Scientist: A loop leucine, flanked by a glutamate and a threonine, marks our site on ThiS, a sulfur carrier protein from Actinomycetota.

The target sequence is: MIEIFLNGSLRRVPELTTIDGLIESIGLQKKGVAIAVNSEVIPRSNWTEKSLLPQDKVELLTIAQGG

The starting nanobody is: EVQLQASGGGLVQAGGSLRLSCAASGRTSSIKLMAWFRQAPGKEREFVTAINVGDGRASYTDSVKGRFTISRDNAKNTVYLEMNSLKPEDTAVYYCATRTHAIVFGPTDEGGYDYWGQGTQVTVSS

Modelled complex:
């Protein structure tokens, strides 16, 4: 288990948890969401490949979809 | 479908070193995680180490930290396990395995791996 921050709150996740894995574990729909790790926005195409590190600061951002 | 070929096992004295290899073939672009498990006589198969093939990050079980190193060669679709400071307790059949699904739960549950290689025997004598 490693500890990360999710929108400022401490959360424990298994080692090698990816961004995609984190999103699924909390039941979040991927549509309309952006993810930043340590202030860097991570493209959705990289969510399945990027593992989280201990103490990573993860920010979930809701993106308005214009229409 | 993915096929895995493990090799590099053998007999070594305690304190010695071995390097295991696990070569993947087939639909290797679907591989997300590659891992080593081991099974000692009379024991259940246990997690040793895994590497995320996308970013190269690795996880190790506590008993091998500082002694074993997993690495990858993406061009050859191969992972290596460098085993140093070997102990008789490391004696086991070592299996490599792959996960082709998202890494939602950690690497230690063998049920999360969909393809398995044949084992390679590692024997550490005193």
């Amino acid at each position: 288990m490693i500890e990360i921050f999710l929108n400022g709150s401490l959360r424990r996740v298994p080692e090698l948890t990816t961004i995609d894995g984190l999103i699924e574990s909390i039941g979040l729909q991927k549509k309309g969401v952006a993810i930043a790790v340590n202030s860097e926005v991570i493209p959705r195409s990289n969510w399945t490949e990027k593992s989280l590190l201990p103490q990573d600061k993860v920010e979930l951002l809701t993106i308005a979809q214009g229409g | 479908e993915v096929q895995l070929q493990a090799s590099g096992g053998g007999l070594v004295q305690a304190g010695g070193s071995l390097r295991l290899s696990c070569a993947a073939s087939g639909r290797t672009s679907s591989i997300k995680l590659m891992a080593w498990f081991r099974q000692a006589p009379g024991k259940e198969r246990e997690f040793v180490t895994a590497i995320n093939v996308g970013d190269g990050r690795a996880s190790y079980t506590d008993s091998v930290k500082g002694r074993f190193t997993i690495s990858r060669d993406n061009a050859k679709n191969t992972v290596y396990l460098e085993m140093n400071s070997l102990k008789p307790e490391d004696t086991a059949v070592y299996y490599c395995a792959t996960r082709t699904h998202a890494i939602v739960f950690g690497p230690t549950d063998e049920g999360g791996y969909d393809y398995w290689g044949q084992g390679t025997q590692v024997t550490v004598s005193s």

Numbering runs sequentially along each chain, not by an antibody scheme.

Colleague: Every structure and binding outcome here comes from computational prediction rather than measurement. Each variant is built on and compared with the reference, the best design so far.

Scientist: What happens with A50T, G54A and A102V in the binder?

Colleague: Ala50 and Gly54 in CDR2 and Ala102 in CDR3 graze target Leu16, Glu49 and Asp20, respectively. The combination is predicted to be deleterious. No reliable pose emerges; added bulk may crowd the interface, but no single change can be blamed.

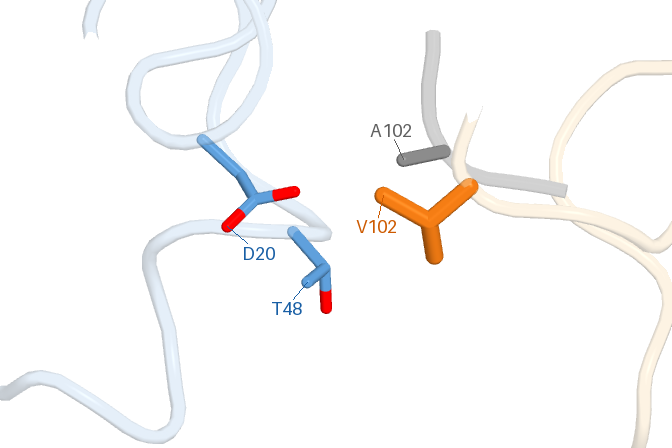
A102V overlaid on the reference pose near target Asp20 and Thr48, with the old side chain gray, the new orange and target residues blue. Here and below, any dashes link polar atoms that lie close in one sampled model; the description keeps to bonds found in a majority of the models.

Scientist: And L33E, G106S and P107L?

Colleague: Leu33 in CDR1 brushes target Leu16, Gly106 skims target Pro14 and Glu15, and Pro107 rests against that same leucine. This variant is expected to reduce affinity. Its placement is uncertain, though a charge beside leucine or an altered CDR3 shape could be responsible.

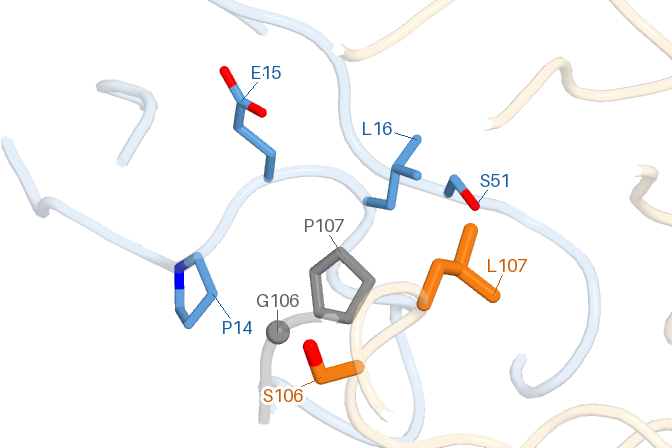
P107L and G106S beside target Pro14, Glu15 and Leu16.

Scientist: What about L33S with I103F?

Colleague: Leu33 has that light contact, while Ile103 has no consistent partner. The pair is predicted to be neutral and is not kept. Ser33 makes no steady contact, and Phe103 grazes target Glu24. Binder Asn52 moves its backbone-directed hydrogen bond from target Glu49 to Leu16 and packs there, so gains may offset losses.

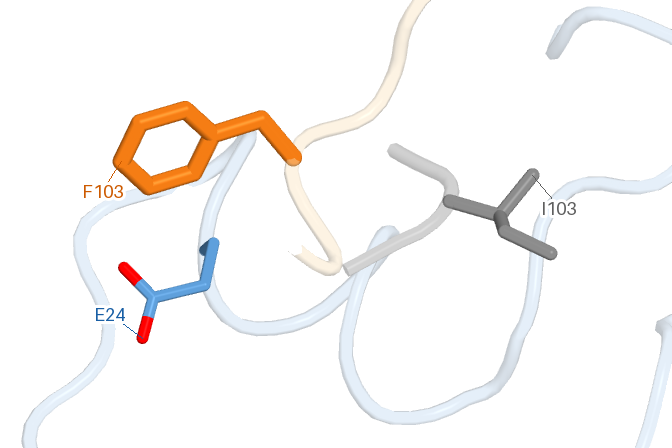
I103F near target Glu24, with the old binder overlaid on the new pose.

Scientist: How do D55T and R57M fare?

Colleague: Asp55 hydrogen-bonds to the backbone and side chain of target Ser51, and Arg57 lies against target Ser51 and Leu53. Replacing both is predicted to be harmful. There is no dependable pose, perhaps because threonine cannot reproduce the aspartate's bonds.

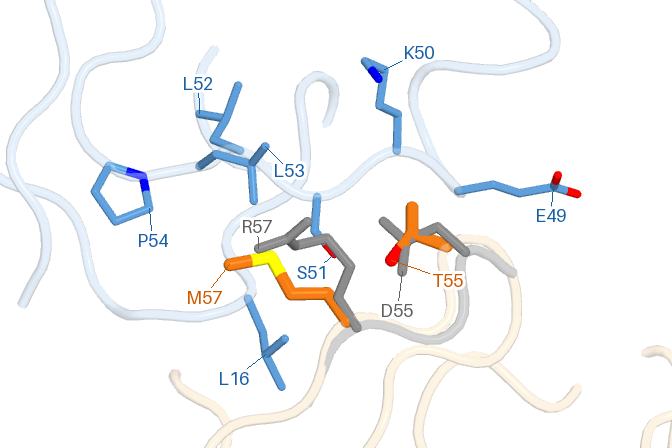
R57M and D55T overlaid on the reference pose near target Ser51 and Leu53.

Scientist: And D55S with I103S?

Colleague: Of the two, only Asp55 steadily engages the target, at Ser51. The prediction is deleterious, with no settled binding mode. Serine may be too short at position 55, although that change is not isolated.

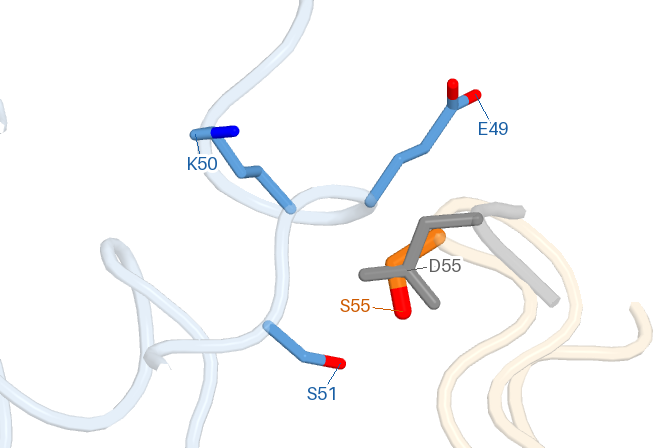
D55S overlaid on the reference pose beside target Glu49, Lys50 and Ser51.

Scientist: What do R57N, A58T and I103Y do?

Colleague: Arg57 leans on target Ser51 and Leu53, Ala58 grazes target Leu16, and Ile103 lacks a partner. Together the changes are expected to enhance affinity, making this the reference. Asn57 hydrogen-bonds to target Ser51 and retains the Leu53 packing, while Thr58 and Tyr103 brush target Leu16 and Thr18, respectively. Binder Lys32 gains a salt bridge to target Glu49, and Asn52 loses its bond to target Ser51. The new polar contacts may outweigh that loss.

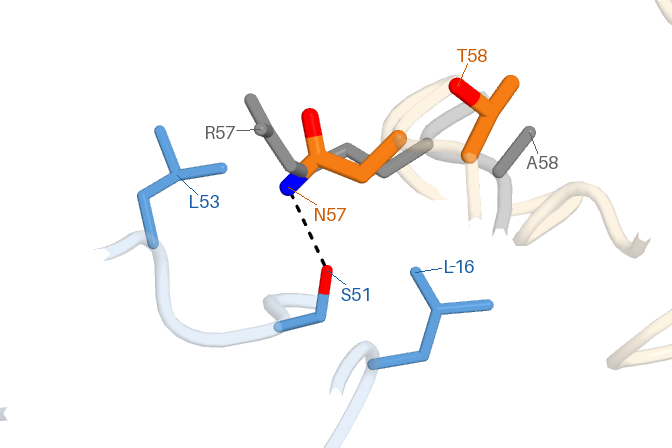
R57N and A58T with target Leu16, Ser51 and Leu53.

Scientist: What about S59A alone?

Colleague: Ser59 hydrogen-bonds to target Glu15 and sits against it and Leu16. The change is predicted to be harmless, but is not adopted. Alanine keeps the packing without the bond, suggesting the hydroxyl adds little.

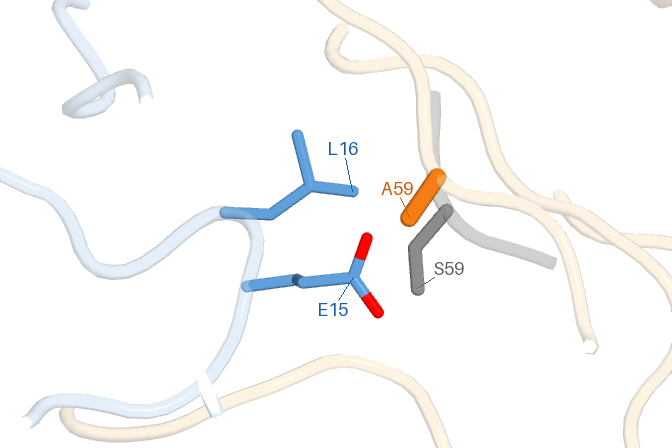
S59A beside target Glu15 and Leu16.

Scientist: And D55G alone?

Colleague: Asp55 still holds target Ser51 by backbone and hydroxyl. Glycine is predicted to be strongly deleterious, leaving no reliable pose. This isolates the aspartate's importance: removing it probably costs those hydrogen bonds and may loosen CDR2.

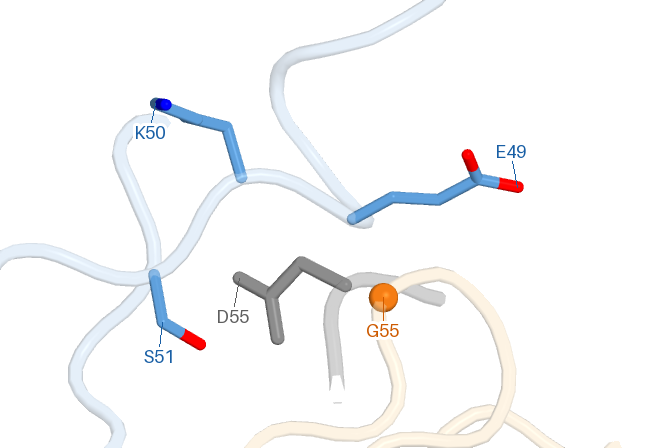
D55G with target Glu49, Lys50 and Ser51.

Scientist: How about N52A, G54S and Y103F?

Colleague: Asn52 bonds to the backbone of target Glu49, Gly54 grazes that residue, and Tyr103 brushes target Thr18. The set is expected to reduce affinity sharply. Its placement is unresolved; losing the asparagine's amide is one plausible cause.

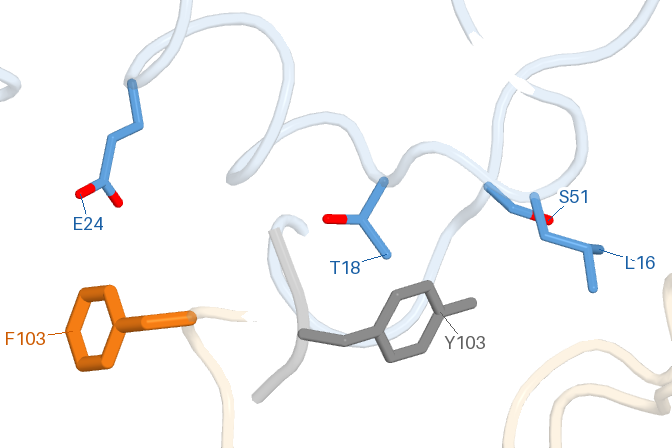
Y103F overlaid on the reference pose, with target Thr18 and Glu24.

Scientist: What follows from K32P and V104Q?

Colleague: Lys32 forms the salt bridge with target Glu49, and Val104 lightly meets target Thr17, Thr18, Gly21 and Glu24. This pair is predicted to be harmful. Pro32 only skims target Thr48, while Gln104 rests on target Ser25. Binder Leu33 and Pro107 gain packing on target Leu16 and Glu15, respectively, apparently too little to offset the lost charge pair or a constrained CDR1.

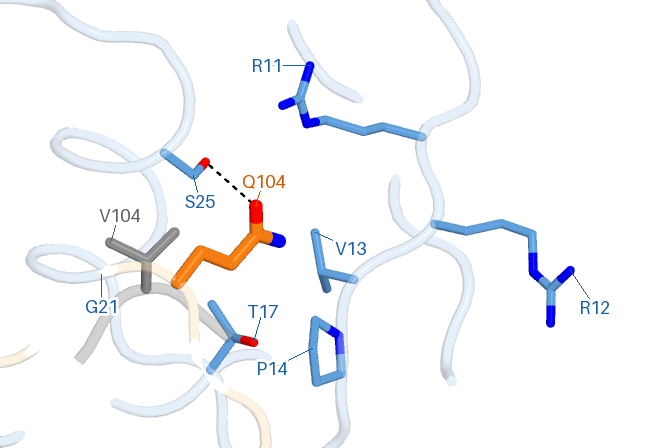
V104Q near target Pro14, Gly21 and Ser25, with the old binder overlaid on the new pose.

Scientist: And N57R, G106P and G112A?

Colleague: Asn57 bonds to target Ser51 and contacts Leu53, Gly106 skims target Pro14 through Thr17, and Gly112 has no stable partner. The prediction is strongly deleterious, without a trustworthy pose. Restoring arginine may forfeit the asparagine's bond, but the starting design accommodates arginine, so contacts do not fully explain this.

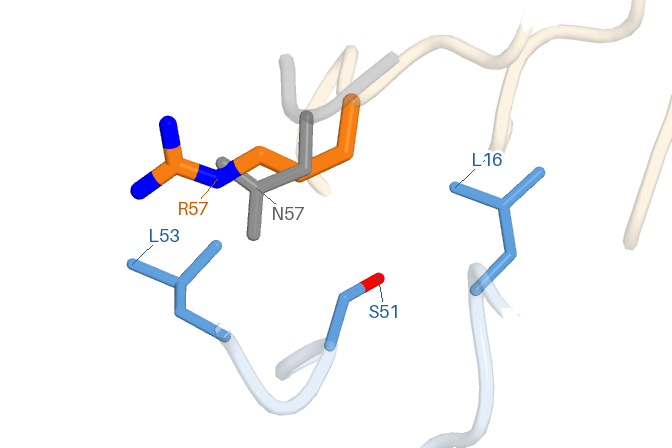
N57R beside target Leu16, Ser51 and Leu53.

Scientist: What of K32H with S59T?

Colleague: Lys32 pairs with target Glu49, and Ser59 engages target Glu15 and Leu16. These changes are predicted to be very harmful. No clear pose results; mostly uncharged histidine could weaken the salt bridge, or threonine's extra methyl could crowd the target loop.

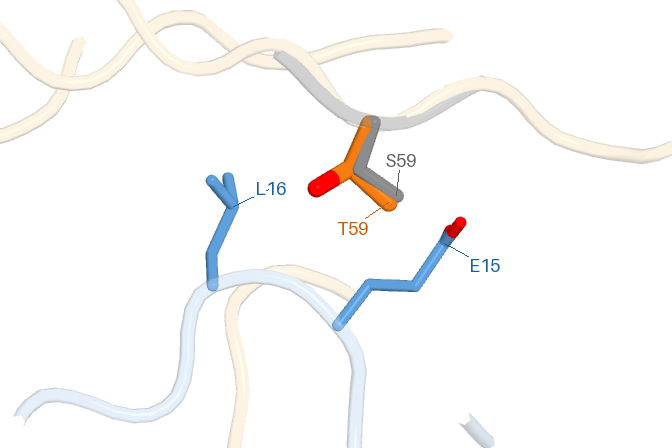
S59T overlaid on the reference pose beside target Glu15 and Leu16.

Scientist: How do G54H and N57V compare?

Colleague: Gly54 just reaches target Glu49, while Asn57 engages target Ser51 and Leu53. The variant is predicted to be beneficial and becomes the reference. His54 lies against target Glu49, and Val57 against target Leu16, Ser51 and Leu53. Binder Asn52 regains its bond to target Ser51, while Lys32 loses its salt bridge. Valine plausibly suits the two nonpolar leucines, though histidine may share the credit.

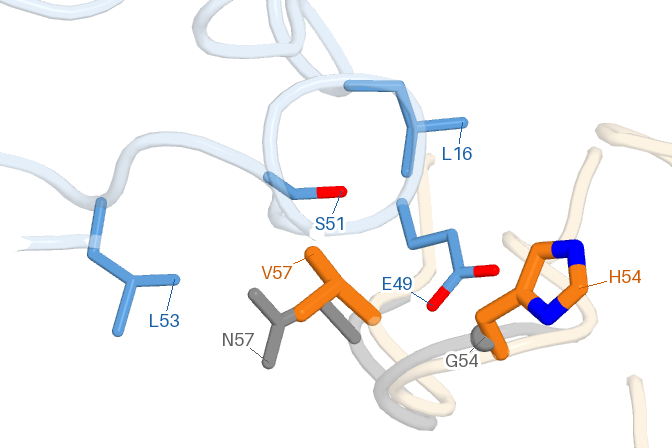
N57V and G54H with target Leu16, Glu49, Ser51 and Leu53.

Scientist: What does A102T do?

Colleague: Ala102 makes glancing contact with target Asp20 and Thr48, both in helices. Threonine is predicted to be helpful and is carried forward. It hydrogen-bonds to and packs against target Asp20, while binder Leu33 and Val104 settle onto target Leu16 and Ser25, respectively. A small hydroxyl donor probably suits that carboxylate.

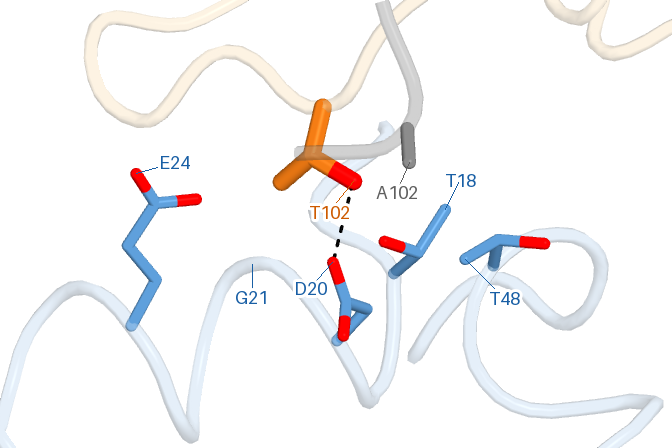
A102T near target Asp20, Gly21 and Thr48.

Scientist: And F105V with G106P?

Colleague: Both old residues graze target Pro14, and Gly106 also brushes target Glu15. The pair is expected to enhance affinity and joins the reference. Val105 remains peripheral, but Pro106 packs against target Pro14, as does Val104, which leaves target Glu24. Binder Thr102 and Pro107 add packing on target Thr48 and Glu15, respectively. Proline may steady CDR3 in a fitting shape, though neither change is tested alone.

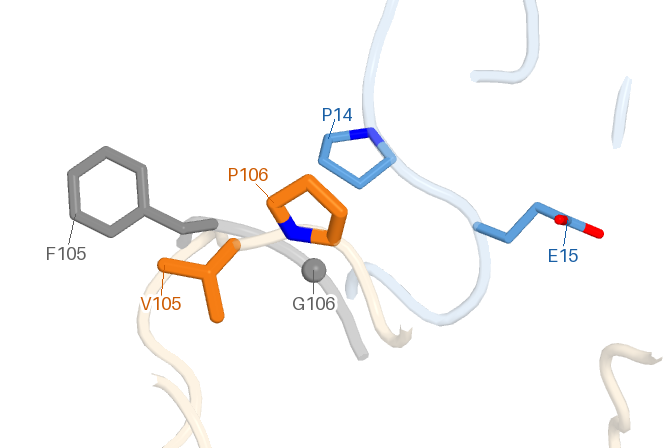
G106P and F105V beside target Pro14 and Glu15.

Scientist: What about N52S, D55L and S59T?

Colleague: All three old residues make hydrogen bonds: Asn52 to target Glu49 and Ser51, Asp55 to target Ser51, and Ser59 to target Glu15. Affinity is expected to be greatly reduced. The pose is uncertain, plausibly because the network around the target serine is dismantled.

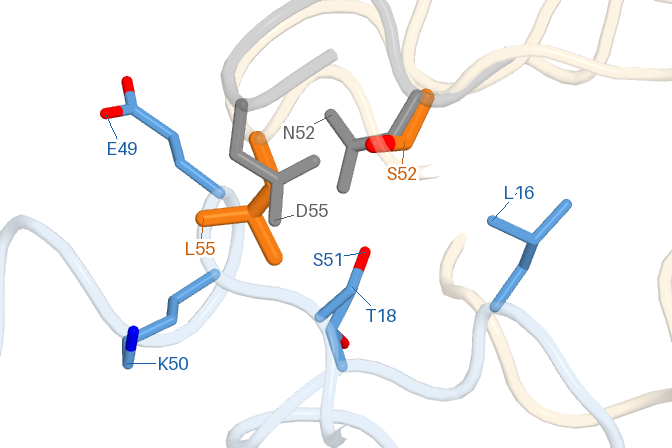
D55L and N52S overlaid on the reference pose near target Glu49, Lys50 and Ser51.

Scientist: And L33Y by itself?

Colleague: Leu33 now rests on target Leu16. Tyrosine is predicted to be deleterious. It keeps that packing and bonds to the leucine's backbone, and binder Asp55 gains packing on target Ser51, but Val104 loses it on target Ser25. The larger ring might displace CDR3; the contacts give no clear explanation.

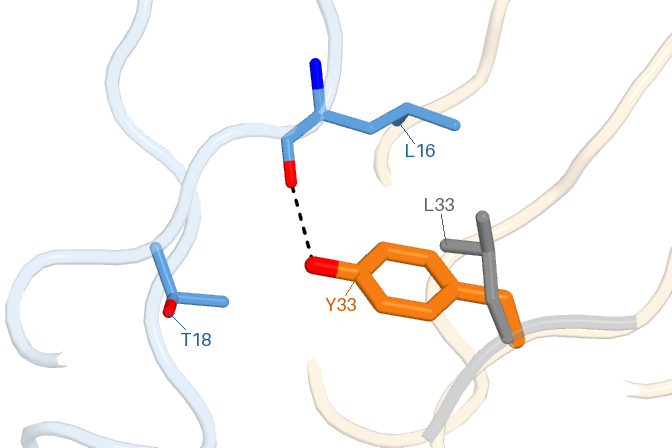
L33Y beside target Leu16 and Thr18.

Scientist: How do L33E, A50S and T102L fare?

Colleague: Leu33 presses on target Leu16, which Ala50 grazes, and Thr102 bonds to target Asp20 and contacts Thr48. This variant is predicted to be very harmful, with no convincing pose. It may mismatch both patches, putting charge beside a leucine and a hydrocarbon beside an aspartate.

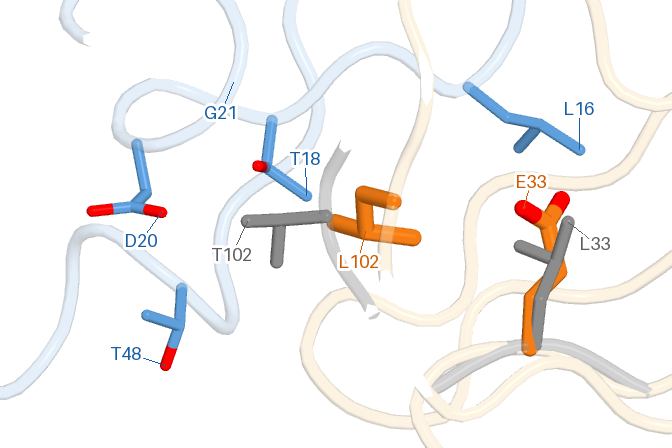
T102L and L33E overlaid on the reference pose near target Leu16, Asp20 and Thr48.

Scientist: What happens with A50G, T58S and P107T?

Colleague: Ala50 and Thr58 brush target Leu16, while Pro107 lies against target Glu15 and Leu16. The changes are expected to reduce affinity. Gly50 and Ser58 keep their light contacts, Thr107 trades packing for a bond to the backbone of target Glu15, and Pro106 loses its packing on target Pro14. That bond seemingly cannot replace the prolines' fit, though the other changes may contribute.

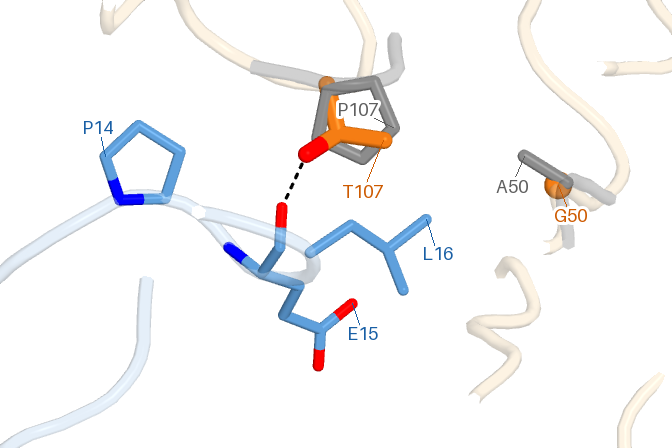
P107T and A50G with target Pro14, Glu15 and Leu16.

Scientist: Which design is best overall?

Colleague: It carries G54H, R57V, A58T, A102T, I103Y, F105V and G106P, which together are expected to enhance affinity greatly over the start. Its interface is confidently predicted.

Its sequence is: EVQLQASGGGLVQAGGSLRLSCAASGRTSSIKLMAWFRQAPGKEREFVTAINVHDGVTSYTDSVKGRFTISRDNAKNTVYLEMNSLKPEDTAVYYCATRTHTYVVPPTDEGGYDYWGQGTQVTVSS

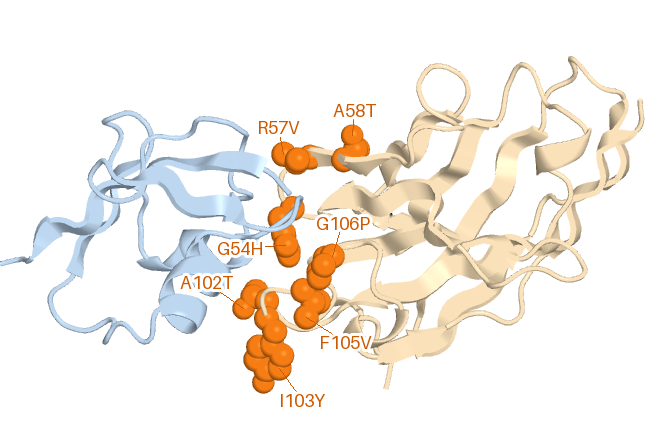
The final complex, with the target pale blue, the binder pale orange and side chains differing from the start as orange spheres.

Scientist: So what does this target want from a binder?

Colleague: The predictions favor compact polar side chains at the hydrogen-bonding spots: Asp55 and Asn52 around target Ser51, and Thr102 against target Asp20. Single changes support positions 55 and 102 most directly. They also favor nonpolar packing, with Leu33, Val57 and Pro107 around target Leu16, and Val104 and Pro106 on target Pro14, although much of that evidence comes from combined changes. His54 covers target Glu49, Lys32 hydrogen-bonds to target Thr48, and binder position 59 accepts serine or alanine.

They disfavor replacing Asp55 or putting tyrosine at binder position 33. Less certainly, they warn against glutamate at 33, threonine at 59, larger hydrocarbons at 102, and giving up Asn52 or Pro107. An added hydrogen bond seems to pay only when the surrounding packing survives.